Scientist: The binder covers a patch of helix, strand and loop on an SMI1/KNR4 family protein, a surface with several hydrophobic side chains.

The target's sequence is: MNNWNPVEKSWIDNDLENQFWLLDEPQQRFWNLIKVMPQKWQLSLIGDLGGGFYVVAIFGNQVLYFNDIEDGYNISEFKIFGVIDDYFCNQNELHHSINYLYDKVRSGT

The starting minibinder, 63 residues long, is: QIYLEGFPFQLTVEQLEEIVRAAGLPGTAAEVLEEIKKDPEIVAKFLQAQRRFIRRVLEEEAQ

Predicted structure:
């Protein structure tokens, strides 16, 4: 377990701006409805070492967060505002994770 | 667009008011969003309504 240098909010803002253009038009519209101002949420135990992970979208009982240990956009359920329930380390681009959430909209779940 | 303090969604005030009303939550969107940090039941109601709102908007825009 090496030192982790959490990204700054400005890095996330810039990455989201670049990642937006990788979304197709329906995904862009969906993104614009679920995105939030990036905020650090806690994730016990791993995420807490760097002050949490940036949550960038909320949809239903799920949050989309950037894992800046492994460099990827991941999805977790949550129950308590400000707390991510599950650690995932998929190295997803934004569009991979947005597509997953978008499929849930279409399925009605 | 107007963003309400306390809940970080980047929706308009009108969209947030519609979601709050559809959730059956009392008060303005600003009042509800202040309470959302404190009460998981309010969170669940708001997000259920958010989900239906988003589905409806996306269906209308796809026409």
């Amino acid at each position: 377990m090496n030192n982790w240098n959490p990204v700054e909010k400005s890095w996330i803002d810039n990455d989201l701006e670049n990642q937006f253009w990788l979304l197709d038009e329906p995904q862009q519209r969906f993104w614009n409805l679920i995105k939030v101002m990036p905020q650090k949420w806690q994730l016990s135990l791993i995420g807490d070492l760097g002050g949490g992970f940036y949550v960038v979208a909320i949809f239903g009982n799920q949050v989309l967060y950037f894992n800046d240990i492994e460099d990827g956009y991941n999805i977790s359920e949550f129950k308590i505002f400000g707390v991510i329930d599950d650690y995932f380390c998929n190295q997803n681009e934004l569009h991979h994770s947005i597509n997953y959430l978008y499929d849930k909209v279409r399925s009605g779940t | 667009q107007i963003y309400l303090e306390g809940f970080p969604f980047q929706l308009t005030v009108e969209q947030l008011e519609e979601i709050v009303r559809a959730a059956g939550l009392p008060g303005t969107a600003a009042e509800v969003l202040e309470e959302i940090k404190k009460d998981p039941e309010i969170v669940a109601k708001f997000l259920q309504a958010q989900r239906r709102f988003i589905r409806r908007v996306l269906e209308e825009e796809a026409q």

Colleague: The structures and the effects on binding all come from computation, and none has been measured. Each variant is built on the current lead, the best design so far, and compared with it.

Scientist: The binder's Gly6 sits in a loop, with no steady target contact. Is binding gained or reduced with G6S?

Colleague: Neither; predicted binding is about unchanged. Serine makes no lasting contact either, so its hydroxyl apparently has no partner on the target. The starting design remains the current lead.

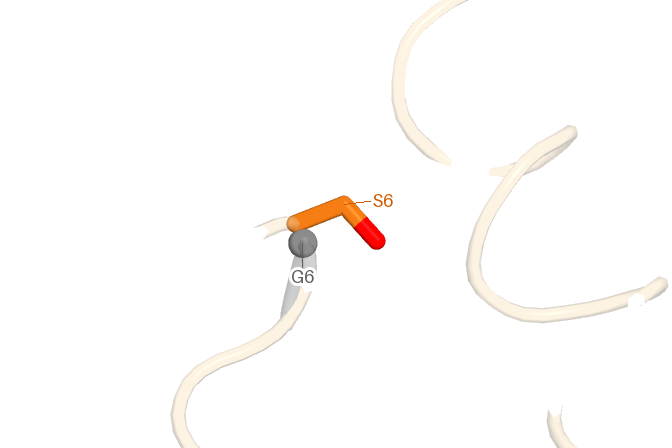
G6S, with the old residue in gray and the new in orange; target residues, blue in close-ups, are too distant to appear here. The close-ups each come from a single predicted structure, whose polar contacts are dashed; the discussion ignores those that don't recur across predictions.

Scientist: Ile54, in the binder's third helix, rests against the target's Phe30, Leu33 and Phe59. Does I54L make this a better binder?

Colleague: No, it is predicted to be a far worse one, and no reliable bound structure emerges. Leucine is the same size but branches farther from the backbone, which suggests that this hydrophobic cluster is sensitive to shape.

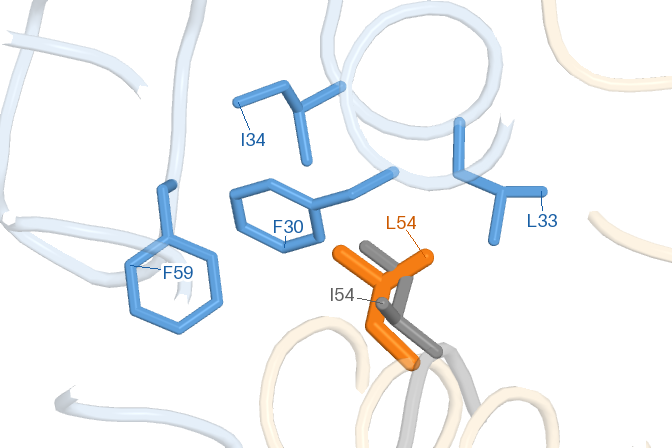
I54L beside the target's Phe30, Leu33, Ile34 and Phe59.

Scientist: Consider G6E, back at the loop glycine that has no steady contact. Does it raise, lower or preserve binding?

Colleague: It roughly preserves it, by prediction. Glutamate also finds no partner. Elsewhere, the binder's Arg55 loses its hydrogen bond to the backbone of target Val105 and its contact with target Gly108, at no evident cost. Glycine stays.

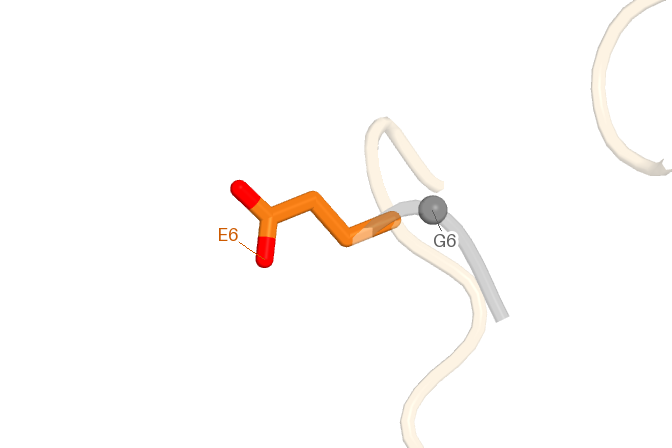
G6E, with no target residue near enough to draw.

Scientist: Gln50, in the binder's third helix, hydrogen-bonds to the backbone of the target's Ile58 and Gly60 and lies against its Phe59. Is Q50I likely to hurt the interaction?

Colleague: Yes, it is expected to hurt it badly. The binder can no longer be placed with confidence. Isoleucine's side chain cannot form hydrogen bonds, so it probably leaves those backbone groups covered but unpaired.

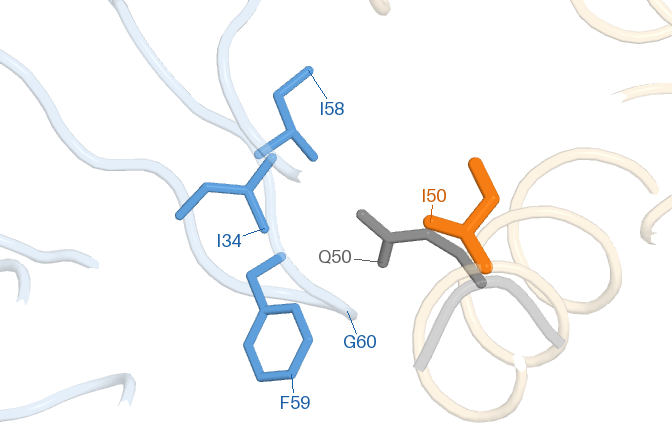
Q50I near the target's Ile34, Ile58, Phe59 and Gly60.

Scientist: The binder's loop residue Gln10 touches the target's Lys35, Val36 and Met37. Could Q10T weaken the interaction?

Colleague: Unlikely; predicted binding stays similar. The shorter threonine still meets Lys35 and Val36 but misses Met37, so that contact seems to contribute little. The change is not carried forward.

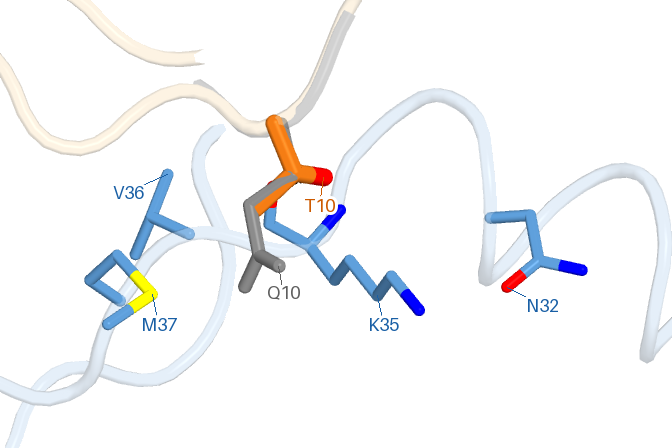
Q10T alongside the target's Asn32, Lys35, Val36 and Met37.

Scientist: Its neighbour in the binder loop, Phe9, lies on the target's Val36 and Ile58. Is binding gained or reduced with F9S?

Colleague: Reduced, in the prediction, and the bound arrangement becomes uncertain. A small polar serine presumably cannot cover those two hydrophobic side chains as the aromatic ring does.

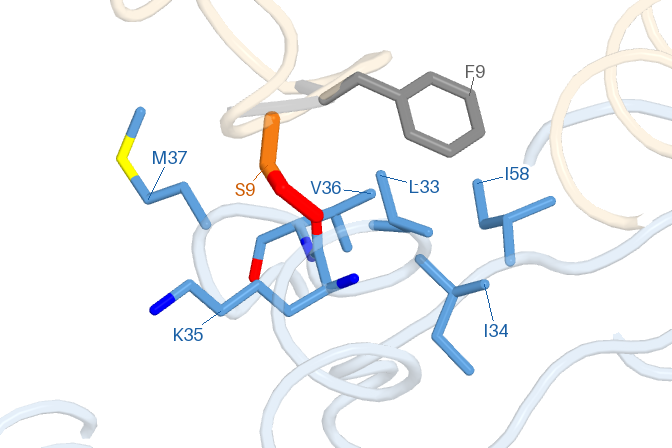
F9S with nearby target residues, including Val36 and Ile58.

Scientist: Return to the binder's Ile54, against the target's Phe30, Leu33 and Phe59. Does I54W make this a better binder?

Colleague: No, the modelled binding is far worse, with no dependable structure to read contacts from. Tryptophan offers more hydrophobic surface, but its double ring is probably too bulky to let the helix settle against the cluster.

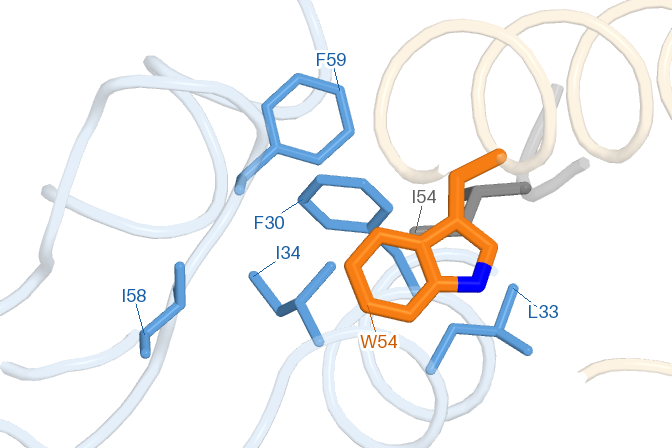
I54W among the target's Phe30, Leu33, Ile34, Ile58 and Phe59.

Scientist: Consider Q50F, replacing the binder glutamine that bonds to the target backbone at Ile58 and Gly60. Does it raise, lower or preserve binding?

Colleague: It lowers predicted binding and leaves the binder's placement in doubt. Like isoleucine, phenylalanine lacks the amide group. Both results suggest that hydrophobic bulk is a poor exchange for these hydrogen bonds.

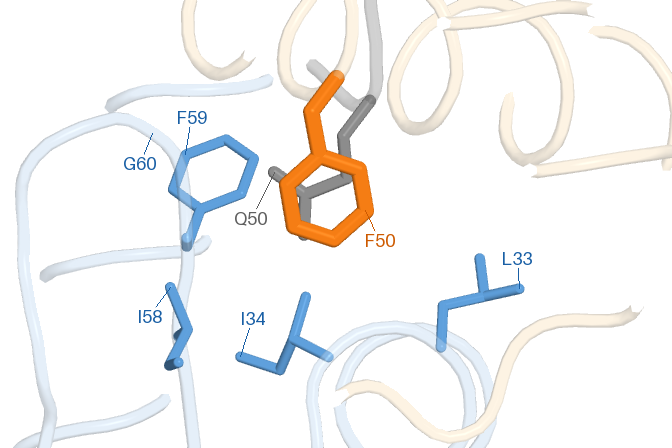
Q50F with surrounding target residues, including Ile58, Phe59 and Gly60.

Scientist: Leu11, in the binder loop, leans on the target's Leu33. Would you expect L11V to hurt the interaction?

Colleague: Yes, it is predicted to hurt it, and no trustworthy complex results. Valine is a carbon shorter and may fail to reach Leu33. The starting design is still the current lead.

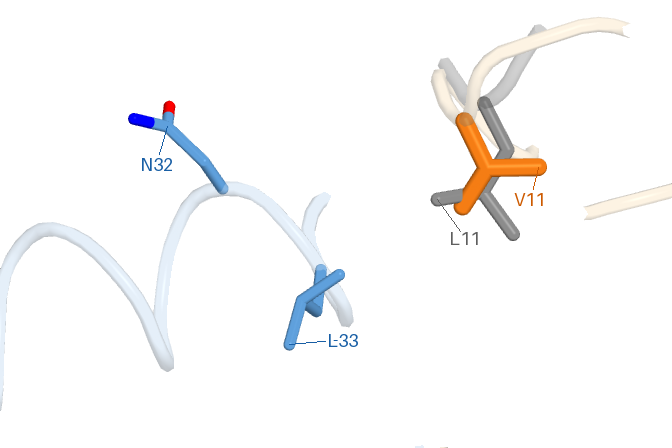
L11V next to the target's Asn32 and Leu33.

Scientist: I54V takes one carbon off the binder isoleucine that meets the target's Phe30, Leu33 and Phe59. Could it weaken the interaction?

Colleague: Unlikely; it is predicted to strengthen it. Val54 keeps all three contacts and adds the target's Ile34, although the binder's Arg55 loses its hydrogen bond to target Val105. Valine branches next to the backbone, as isoleucine does, and its smaller size may let the helix sit more snugly. This variant becomes the current lead.

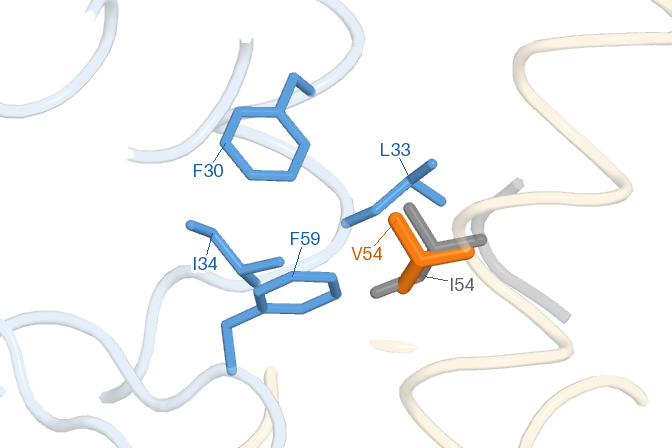
I54V facing the target's Phe30, Leu33, Ile34 and Phe59.

Scientist: Glu61, near the end of the binder's third helix, forms a salt bridge with the target's Arg29. Is binding gained or reduced with E61D?

Colleague: Neither; computed binding is much the same. Aspartate keeps the salt bridge and rests against Arg29, while the binder's Leu58 loses touch with that arginine. Either acid seems able to supply the charge, and Glu61 stays.

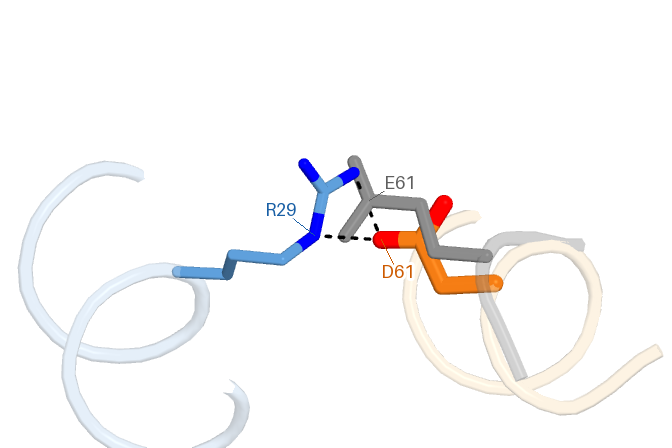
E61D and the target's Arg29.

Scientist: Val43, in the binder's third helix, touches the target's Phe78 in the starting design but has no steady contact in the current lead. Does V43L make this a better binder?

Colleague: Yes, a far better one, according to the prediction. Leu43 reaches the target's Phe78, Ile80 and Phe81. The binder's Pro8 also gains contact with Phe81 while losing target Gln39. The longer side chain probably fills a gap beside this hydrophobic loop. V43L joins I54V in the current lead.

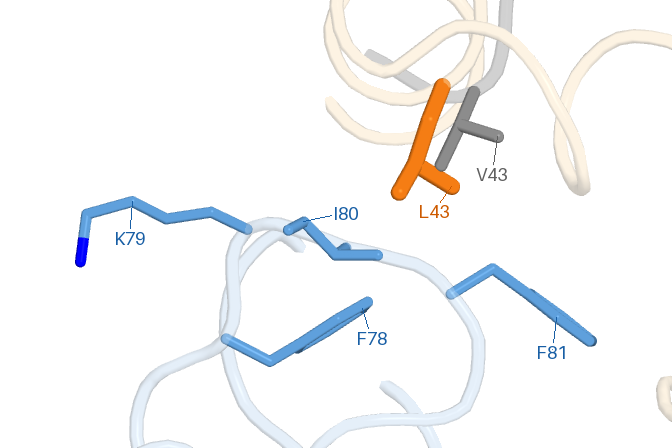
V43L beside the target's Phe78, Lys79, Ile80 and Phe81.

Scientist: Consider L43F, replacing the binder leucine that now meets the target's Phe78, Ile80 and Phe81. Does it raise, lower or preserve binding?

Colleague: It is expected to lower it. Phe43 touches both target phenylalanines but loses Ile80. A flat, rigid ring may follow this surface less closely than leucine, which is retained.

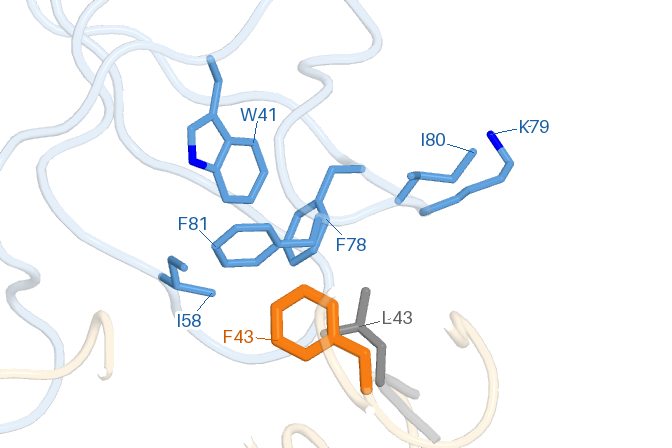
L43F with nearby target residues, including Phe78, Ile80 and Phe81.

Scientist: The binder's Arg55, in the third helix, touches the target's Val105 and Gly108, and its hydrogen bond to the Val105 backbone is back in the current lead. Is R55P likely to hurt the interaction?

Colleague: No, the predicted interaction stays about the same. Pro55 keeps only the contact with Val105, and the binder's Arg51 stops resting against target Thr109. Proline usually strains a helix, and the contacts don't explain why it is tolerated here. Arg55 stays.

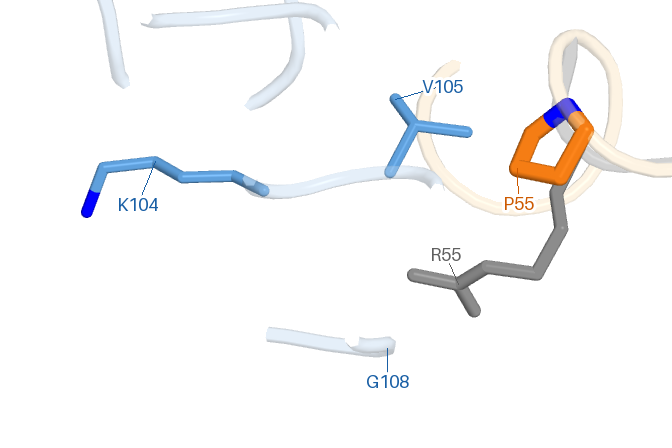
R55P near the target's Lys104, Val105 and Gly108.

Scientist: The binder's Val54 nestles among the target's Phe30, Leu33, Ile34 and Phe59. Could V54F weaken the interaction?

Colleague: Yes, the prediction is that it does. Phe54 loses Phe30 while keeping the others, and the binder's Gln10 loses both its contact and a backbone hydrogen bond with target Lys35. The larger ring may shift the binder enough to disturb its loop. Valine is kept.

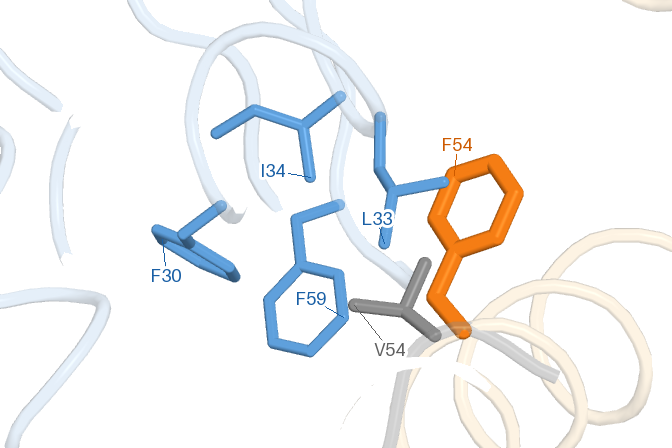
V54F among the target's Phe30, Leu33, Ile34 and Phe59.

Scientist: Phe7, in the binder loop, only grazes the target's Met37. Is binding gained or reduced with F7S?

Colleague: Gained, as modelled. Ser7 likewise just brushes Met37, and the binder's Pro8 loses contact with target Val36, so the contacts don't account for the gain. A small polar residue may simply suit a loop position that buries so little against the target. F7S enters the current lead.

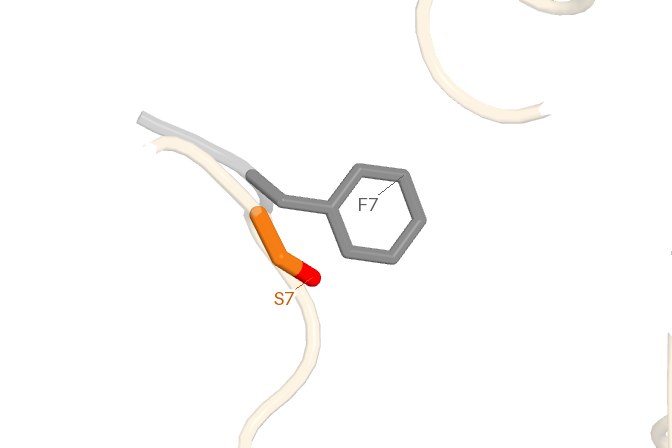
F7S, with no target residue close enough to be shown.

Scientist: Which design comes out best overall?

Colleague: F7S/V43L/I54V, which is predicted to bind far better than the start, with a confidently modelled interface. Its sequence is: QIYLEGSPFQLTVEQLEEIVRAAGLPGTAAEVLEEIKKDPEILAKFLQAQRRFVRRVLEEEAQ

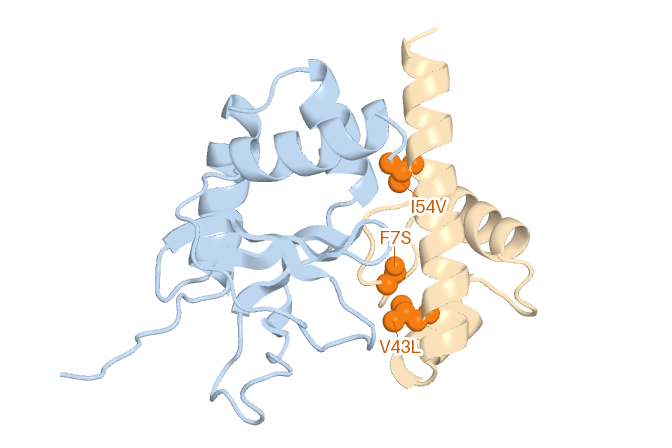
The whole final complex, with the target in pale blue, the binder in pale orange and the side chains of F7S/V43L/I54V as orange spheres.

Scientist: So what does this target want from a binder?

Colleague: The predictions favor closely fitted aliphatic side chains on the binder's third helix, with a polar anchor between them. At binder position 54, facing the target's Phe30, Leu33, Ile34 and Phe59, compact valine does best. At position 43, leucine spans the target's Phe78, Ile80 and Phe81 better than valine or phenylalanine. Between them, Gln50 supplies hydrogen bonds to the target backbone.

In the binder loop, they favor keeping hydrophobic Phe9 and Leu11, with serine over phenylalanine at position 7. Binder positions 6, 10, 55 and 61 tolerate the replacements tried, though only an acid is tested at 61. The binder's Pro8, Leu47, Arg51, Val57 and Leu58 also line the interface, and its Ile36 and Lys37 touch target Phe81, but no variant tests their importance.

The predictions argue against leucine or an aromatic ring at binder position 54, a hydrophobic replacement for Gln50, and trimming Phe9 to serine or Leu11 to valine. At the hydrophobic sites, they favor matching the length and branching of each side chain to the space available.